# A nanobody against a bacterial N-acetyltransferase

The target is an N-acetyltransferase from Gammaproteobacteria, or possibly one domain of it. Its site combines helices and loops, with prolines and aromatic rings lying among charged side chains. The binder is a 119-residue nanobody.

Target sequence: MDIDKYRVGLAERKHIRVLPDIERAAAARFPDEVLTPEIRTSTVPVEQLEAAHAEGRLWTAVTATGEPVGFAIAMREADTAFLQEIDVHPAHQKRGLGRQLIAHVIDWAHAQQLAWLTLTTFEYVPWNAPFYSRLGFRKLTECELSRELRERLEEERERGLRQRVAMRLEIGLEPPGDATHATCSRARAS

Starting nanobody: QVKLQESGGGLVQPGESLTLSCAVSVRISDEDVLGWYRQAPGKQREMVASIFSDGDAYYLDSVKGRFTVSRDNTKNTVKLQMNSLKPEDTAIYYCNAWIYEDGKHKQYWGQGTQVTVSS

This is the structural model for those sequences.
């Protein structure tokens, strides 16, 4: 259908200033016990969006008429990619745009020769960790957390977010598997 | 308000099947997300399966291929077909719903139904 046709790709500069509106709209659907009012109105600063755009790590989903309705922003942390934010406007959800945005992030991470794509998200919100699990992300155990991910989760907890988890996707060099690296949960009971 | 009522639990032998059903007291819409959690004695509650209106579903890794979640908006029900049951599937199973109300999703829980798989 013509209304379901979208273009997903690198962001255009003209769309940057409206991306915070998309972020706020997506956050508005969460219940108050999941997002506090303060967090619900917090958005990625425009200067960070501008930097990501200039570096080719900001993607948008755009309607057939040119209106941006979703975005993703990623960053590199040493040898890993981190998905900093992804949002799809509620009126355009359930159309595969989140999956398409993530596919672009994965392609970018692969082009950077990064082995991993990581994120933090709500473990039990159905459109969060369960969604990423269907895309091949695996939840990380405590001993698998990098220092950076551990610090992010603690900062999120201090801000009042609850039941957050870090997840990781292996980028493209070998088939995904949870057994190629030792984890503390698989090593032994102590 | 919104009430979720589970049925279909019981005692079974390993390898047998059970179907859990959950009745939702309000009309289920395409915005709602339905599912099942379980909690074994001494363990944390965990999501077993979740299903969207388009049939897209999440499954806990240990139940993939054995369990199937389904929903019927016209009957206001969500079901969990549990095949090839194992002793480690023993738990209280809770119906869960994220009902879209007033621009937000609100989470609701059933009272739980016991599933016991004997050894």
């Amino acid at each position: 259908m013509d209304i379901d046709k979208y273009r997903v790709g690198l962001a255009e500069r003209k769309h940057i200033r409206v991306l915070p509106d998309i972020e706020r709209a997506a956050a508005a659907r969460f219940p108050d016990e999941v997002l506090t009012p303060e967090i619900r109105t917090s958005t990625v600063p425009v200067e960070q969006l501008e930097a990501a755009h200039a570096e080719g790590r900001l993607w948008t989903a755009v309607t057939a008429t040119g209106e941006p309705v979703g975005f993703a922003i990623a960053m590199r942390e040493a040898d890993t990619a981190f998905l900093q934010e992804i949002d799809v406007h509620p009126a355009h959800q359930k159309r595969g745009l989140g999956r398409q945005l993530i596919a672009h992030v994965i392609d970018w991470a692969h082009a950077q020769q990064l082995a991993w794509l990581t994120l933090t998200t709500f473990e039990y919100v159905p459109w969060n960790a369960p969604f990423y699990s269907r895309l091949g992300f695996r939840k990380l155990t405590e001993c698998e957390l990098s220092r950076e991910l551990r610090e992010r989760l603690e900062e999120e907890r201090e801000r009042g977010l609850r039941q957050r988890v870090a997840m990781r996707l292996e980028i493209g060099l070998e088939p995904p598997g949870d057994a190629t690296h030792a984890t503390c949960s698989r090593a032994r009971a102590s | 308000q919104v009430k979720l009522q589970e049925s279909g639990g019981g005692l079974v032998q390993p390898g047998e099947s059970l179907t859990l059903s959950c009745a939702v007291s309000v009309r289920i819409s395409d915005e709602d997300v339905l599912g099942w959690y379980r909690q074994a004695p001494g363990k944390q509650r965990e999501m077993v399966a979740s299903i969207f209106s388009d049939g897209d579903a999440y499954y806990l890794d240990s139940v993939k291929g054995r369990f199937t979640v389904s929903r019927d908006n016209t009957k206001n029900t969500v079901k969990l077909q549990m095949n090839s049951l194992k002793p480690e599937d023993t738990a209280i199973y809770y119906c869960n719903a994220w009902i879209y109300e007033d621009g937000k999703h609100k989470q609701y829980w059933g009272q739980g139904t016991q599933v016991t798989v004997s050894s």

Numbering runs sequentially along each chain and follows no antibody scheme. All structures and binding effects are computed estimates that only experiments could confirm.

At the outset, the nanobody's CDR1 loop reaches target Arg29, Lys94 and Pro126, while CDR2 meets Pro126, Pro130, Ser133 and Arg134. CDR3 spans the target surface from Arg29 to Trp127, and framework residues cover target Tyr124. Each step mutates the reference, meaning the best design so far, and is compared with it.

## 1. Val33Phe

Val33Phe, in CDR1, is predicted to strengthen binding. Valine touches target Pro126, whereas phenylalanine also reaches Trp127, and binder Phe52 shifts its contact from Pro126 to Pro130. An aromatic face plausibly suits the neighbouring proline and indole rings. This design becomes the reference.

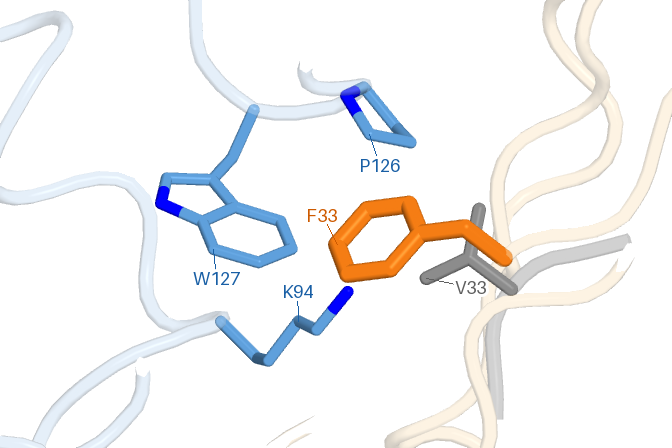
Val33Phe near target Lys94, Pro126 and Trp127, with the old side chain gray, the new one orange and target residues blue. Each close-up shows one of several predicted models, with close polar atoms joined by dashes; some don't hold up in repeat predictions, and the text doesn't count them.

## 2. Gln107Asn

The CDR3 mutation Gln107Asn is predicted to be tolerated, without benefit. Both amides only graze target Glu33, so shortening the side chain appears to sacrifice little. The reference keeps glutamine.

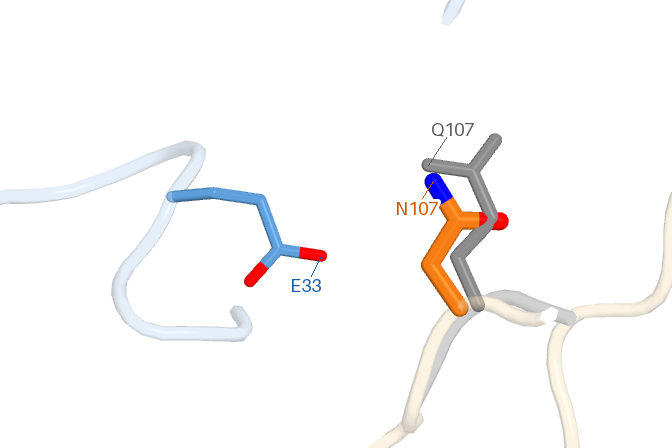
Gln107Asn beside target Glu33.

## 3. Phe33Leu

Phe33Leu is predicted to weaken binding greatly. Leucine still lies against target Pro126 and Trp127, so the contacts alone do not explain the loss. A branched aliphatic group may fit these rings less well than a flat aromatic one. Phenylalanine stays.

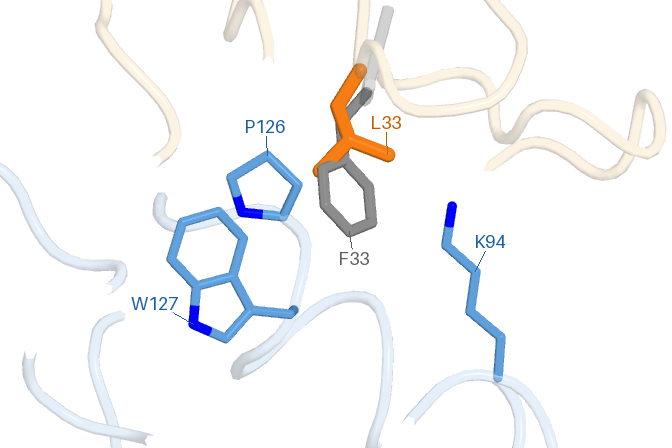
Phe33Leu with target Lys94, Pro126 and Trp127.

## 4. Glu31Asp + Phe33Val

Together, the CDR1 mutations Glu31Asp + Phe33Val are predicted to be damaging. Asp31 forms a salt bridge with target Lys94, where glutamate has no stable partner, but Val33 loses target Trp127. Binder Phe52 also returns to target Pro126, leaving Pro130 and Arg134. Given step 1, losing the ring is the likelier cause. Neither mutation is kept.

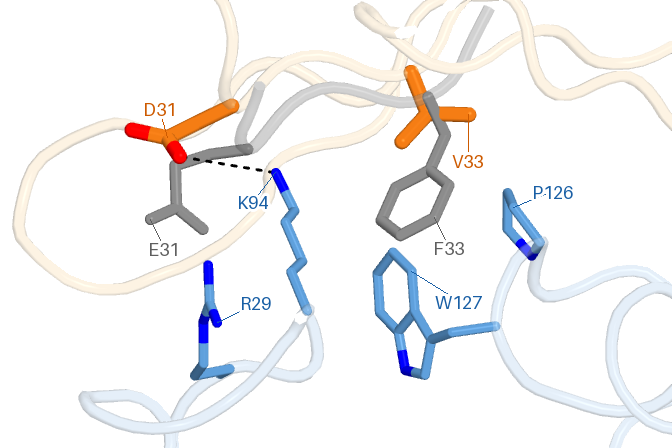
Glu31Asp + Phe33Val among target Arg29, Lys94, Pro126 and Trp127.

## 5. His105Tyr

In CDR3, His105Tyr is predicted to be advantageous. Histidine rests on target Trp127 and makes a backbone-to-backbone hydrogen bond with Arg29. Tyrosine preserves both interactions and adds packing against target Arg29 and Pro31, although binder Lys104 loses its Arg29 contact. The larger ring probably covers this patch more fully, and it enters the reference.

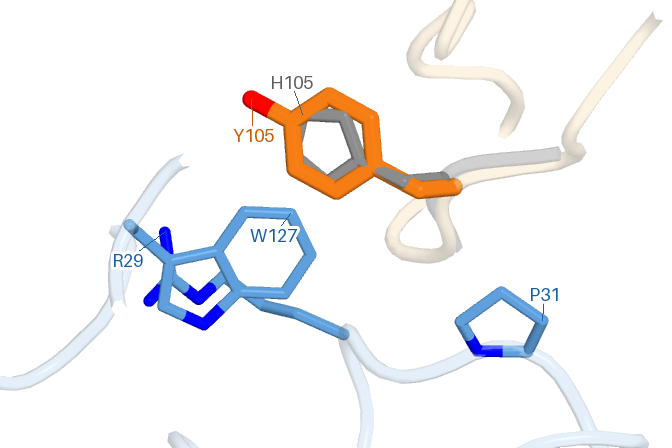
His105Tyr with target Arg29, Pro31 and Trp127.

## 6. Glu31Asp

On its own, Glu31Asp is predicted to leave binding about the same. Either acid merely brushes target Lys94, and binder Tyr105 loses contact with target Pro31 at no evident cost. This supports attributing the loss in step 4 to Phe33Val. Glutamate is retained.

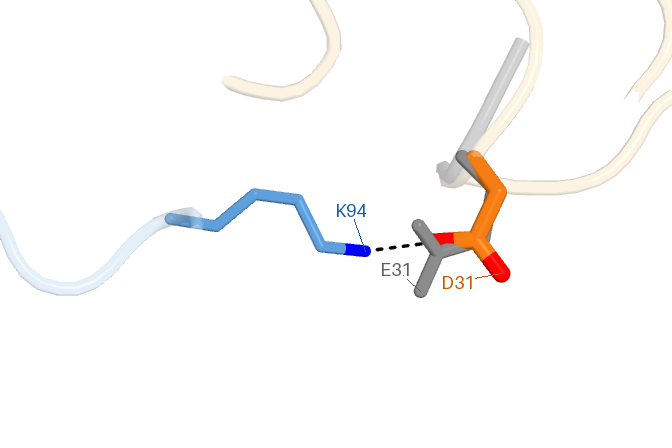
Glu31Asp near target Lys94.

## 7. Ser53Glu

Ser53Glu, in CDR2, is predicted to be neutral. Serine scarcely reaches target Lys94, while glutamate lies against it and forms a salt bridge. Binder Tyr105 again loses target Pro31. The ion pair may do little more than repay the cost of removing water from its charges. The reference is unchanged.

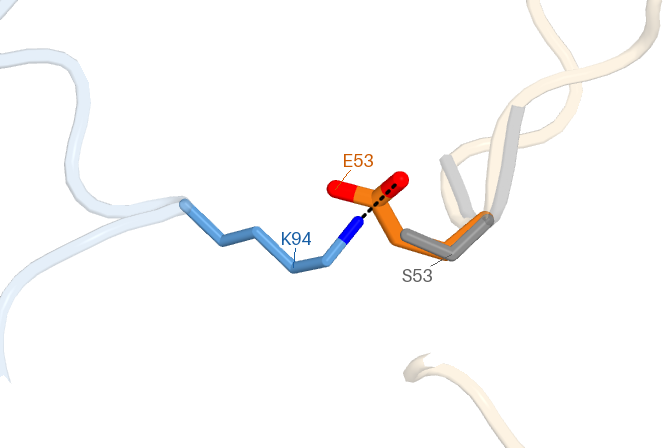
Ser53Glu beside target Lys94.

## 8. Ser50Asn

Another CDR2 mutation, Ser50Asn, is predicted to make little difference to binding. Both small polar residues make only glancing contact with target Pro126, whose ring offers no partner for a hydrogen bond. Serine remains.

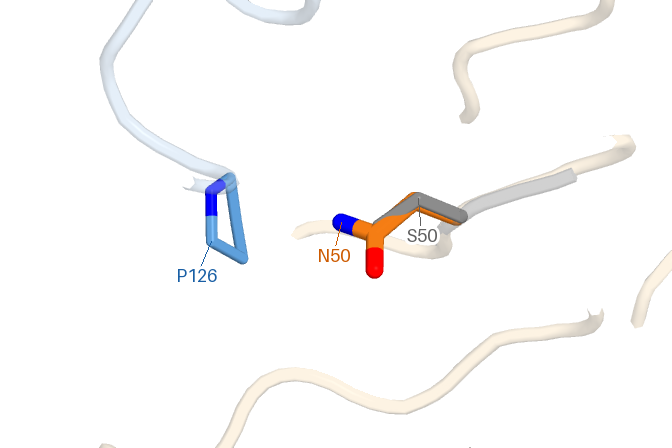
Ser50Asn near target Pro126.

## 9. Ser50Phe

Ser50Phe is predicted to weaken binding. Phenylalanine turns serine's marginal contact with target Pro126 into direct packing, so added contact is not sufficient for a gain. The rigid ring may be too bulky here, though the contacts do not establish that. The mutation is discarded.

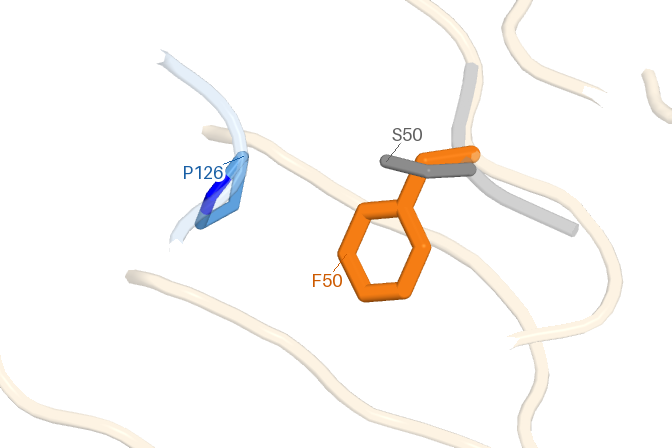
Ser50Phe against target Pro126.

## 10. Phe52Leu + Tyr100Leu

The pair Phe52Leu + Tyr100Leu is predicted to strengthen binding. In CDR2, Leu52 keeps phenylalanine's contacts with target Pro130 and Arg134 but gives up Phe131. In CDR3, Leu100 settles against target Arg29, which tyrosine only skims in the reference.

Target Arg134 also gains a hydrogen bond to the backbone of binder Ala57 and loses a salt bridge with binder Asp54. Leucine may fit well along the nonpolar stems of these arginines, but neither mutation can be credited separately. Both join the reference.

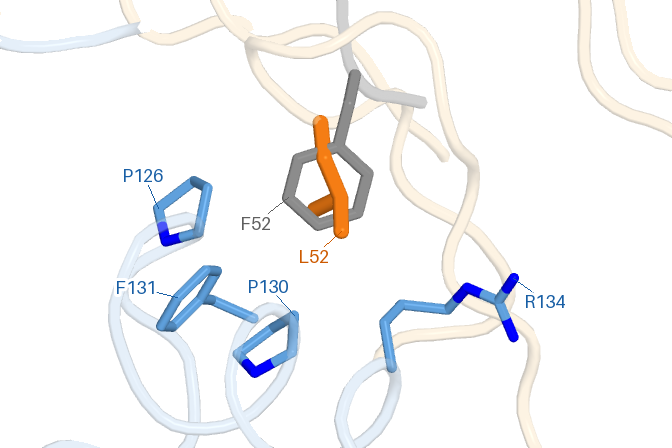
Phe52Leu with target Pro126, Pro130, Phe131 and Arg134.

## 11. Tyr105Glu

Tyr105Glu is predicted to be severely damaging. Glutamate keeps the backbone hydrogen bond to target Arg29 and the Trp127 contact, but replaces packing on Arg29 with a salt bridge. Binder Glu31 gains a backbone hydrogen bond to target Lys94. These polar gains apparently cannot make up for losing a ring and placing a charge beside tryptophan. Tyrosine stays.

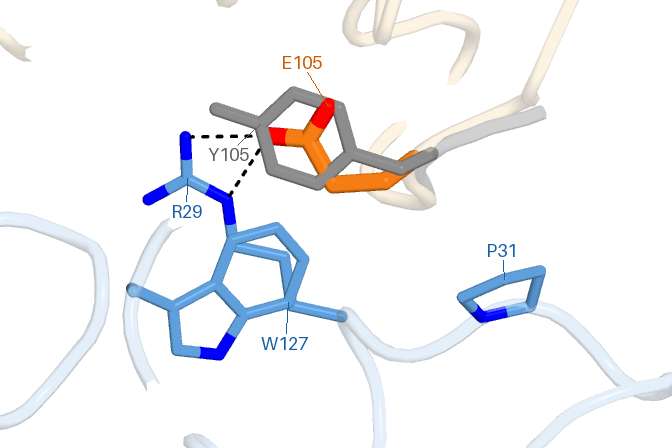
Tyr105Glu among target Arg29, Pro31 and Trp127.

## 12. Phe33Val + Ala57Thr

Combining Phe33Val + Ala57Thr is predicted to weaken binding sharply. Val33 still touches target Pro126 and Trp127, but Thr57, in CDR2, lacks alanine's backbone hydrogen bond to target Arg134 and hardly meets that residue. Binder Leu52 loses target Pro130, while binder Met47 and Asp54 gain contacts with Pro126 and Lys94, respectively. Both the missing ring and the disturbed CDR2 may contribute. Neither mutation is carried forward.

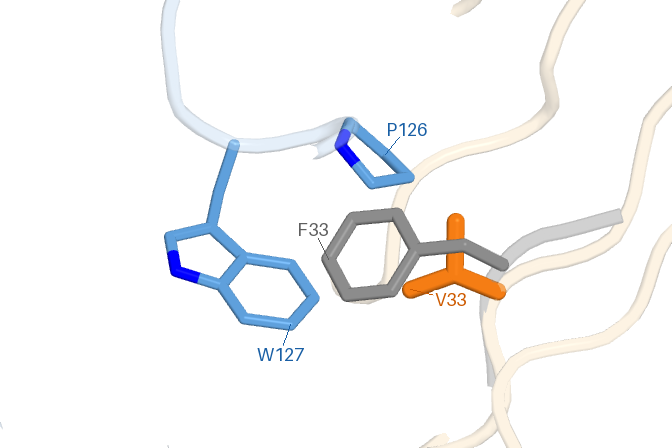
Phe33Val beside target Pro126 and Trp127.

## 13. Ser50Val + Lys104Tyr

Ser50Val + Lys104Tyr is predicted to be tolerated, with no net gain. Val50 meets target Pro126 and Pro130 more fully than serine does. In CDR3, Tyr104 keeps lysine's contact with target Pro31, trades Phe30 for Arg29, and removes both a salt bridge to Asp32 and a like-charge approach to Arg40. The backbone of binder Gly103 gains a hydrogen bond to target Arg29. Gains and losses may cancel, and the reference stands.

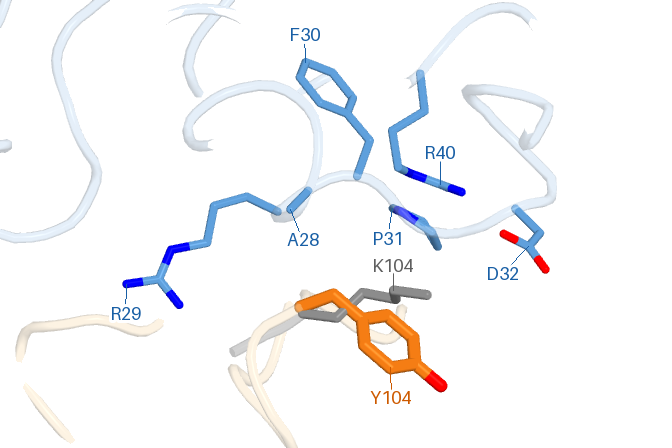
Lys104Tyr with target Arg29, Phe30, Pro31, Asp32 and Arg40.

## 14. Tyr105Asp

Tyr105Asp is predicted to weaken binding drastically. Like glutamate, aspartate retains the backbone hydrogen bond and the target Trp127 contact while exchanging packing on target Arg29 for a salt bridge. Binder Lys104 also loses target Pro31. Two acids of different lengths fare alike, suggesting that ring packing matters more here than charge pairing. Tyrosine is kept.

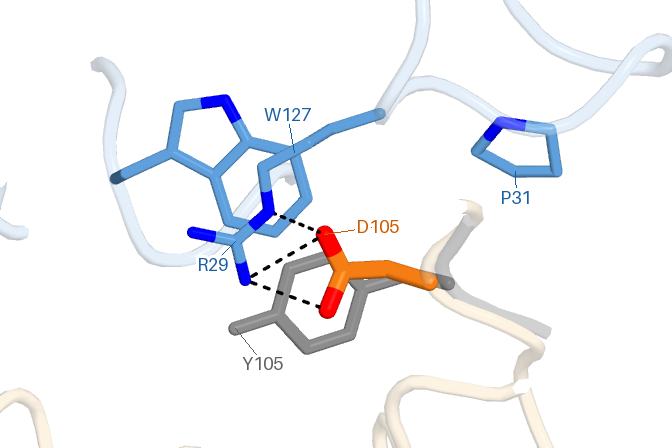
Tyr105Asp near target Arg29, Pro31 and Trp127.

## 15. Phe33Val

As a single mutation, Phe33Val is predicted to be damaging. Valine holds target Pro126 but loses Trp127. In CDR2, binder Leu52 leaves target Pro130 and Arg134, and Ala57 loses its hydrogen bond, so the ring at position 33 may help seat that loop. The smaller loss than in step 12 suggests that Ala57Thr adds a cost there. Phenylalanine remains.

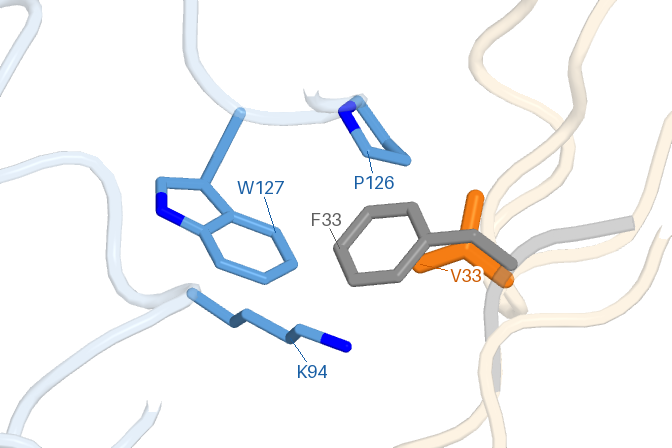
Phe33Val with target Lys94, Pro126 and Trp127.

## 16. Ser50Ile + Asp54Glu

The CDR2 pair Ser50Ile + Asp54Glu is predicted to leave binding essentially unchanged. Isoleucine makes firmer contact with target Pro126 than serine, while Glu54 loses aspartate's salt bridge to target Arg99 and finds no lasting partner. The effects may offset each other, or both may be small. Neither mutation is adopted.

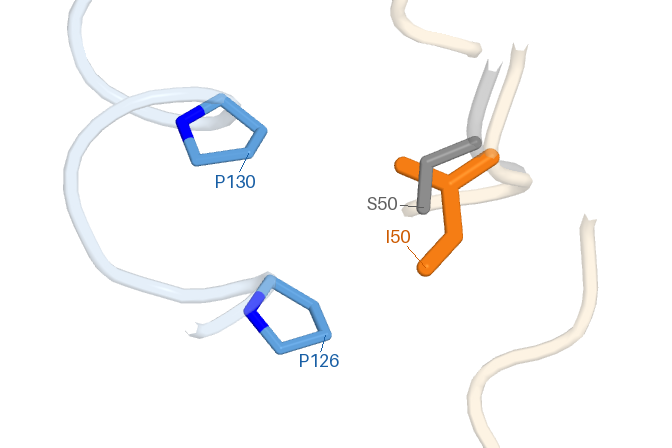
Ser50Ile near target Pro126 and Pro130.

## 17. Ser53Trp

Ser53Trp is predicted to be tolerated but no better. Serine touches target Lys94 in this reference, and tryptophan extends the contact to Gln93 and Trp127. Binder Gly103 gains a backbone hydrogen bond to target Arg29, while binder Leu52 loses target Arg134. With glutamate also neutral, position 53 appears permissive. Serine is retained.

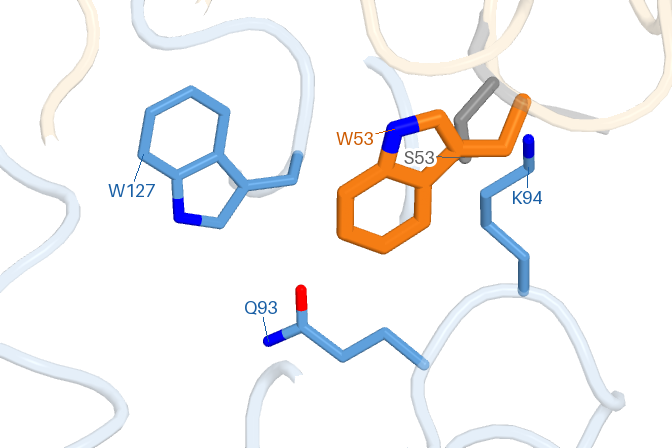
Ser53Trp among target Gln93, Lys94 and Trp127.

## The resulting design

The best design is the reference from step 10, carrying Val33Phe + Phe52Leu + Tyr100Leu + His105Tyr. It is predicted to bind much more strongly than the starting nanobody, and its interface is modelled with confidence.

Final nanobody: QVKLQESGGGLVQPGESLTLSCAVSVRISDEDFLGWYRQAPGKQREMVASILSDGDAYYLDSVKGRFTVSRDNTKNTVKLQMNSLKPEDTAIYYCNAWILEDGKYKQYWGQGTQVTVSS

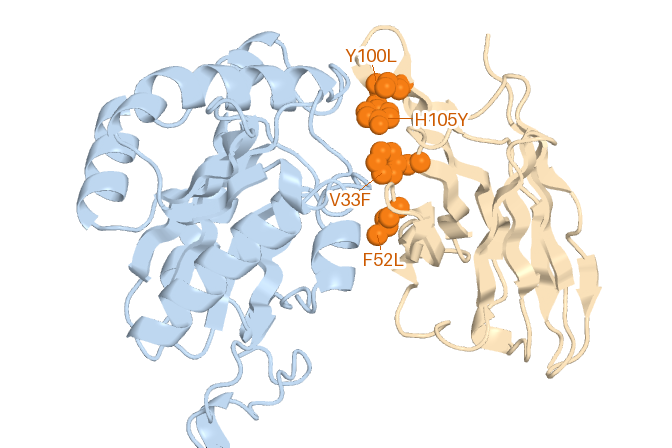
The whole final complex, with the target pale blue, the binder pale orange and side chains that differ from the start as orange spheres.

## What this target wants from a binder

The predictions favor aromatic rings around target Trp127: binder Phe33 on the Pro126 side and Tyr105 on the Arg29 side. They also favor leucines at binder positions 52 and 100, tested only together, against target Pro130, Arg134 and Arg29.

Other modelled contacts involve residues that are never mutated, so their importance is inferred. Binder Trp98 covers target Pro31, Val125, Pro126 and Trp127, binder Tyr37 and Met47 meet target Tyr124, and binder Tyr58 rests on target Pro130 and Ser133. Binder Asp56 forms a salt bridge with target Arg134, beside the backbone hydrogen bond from Ala57.

On the binder, the predictions argue against valine or leucine at 33, acids at 105, phenylalanine at 50 and, less certainly, threonine at 57. Positions 31, 53 and 107 accept the substitutions tried, as does 50 with asparagine or, in paired mutations, valine or isoleucine. No design with a salt bridge from a newly introduced acid improves predicted binding, so well-fitted nonpolar packing is favored over additional charge pairs.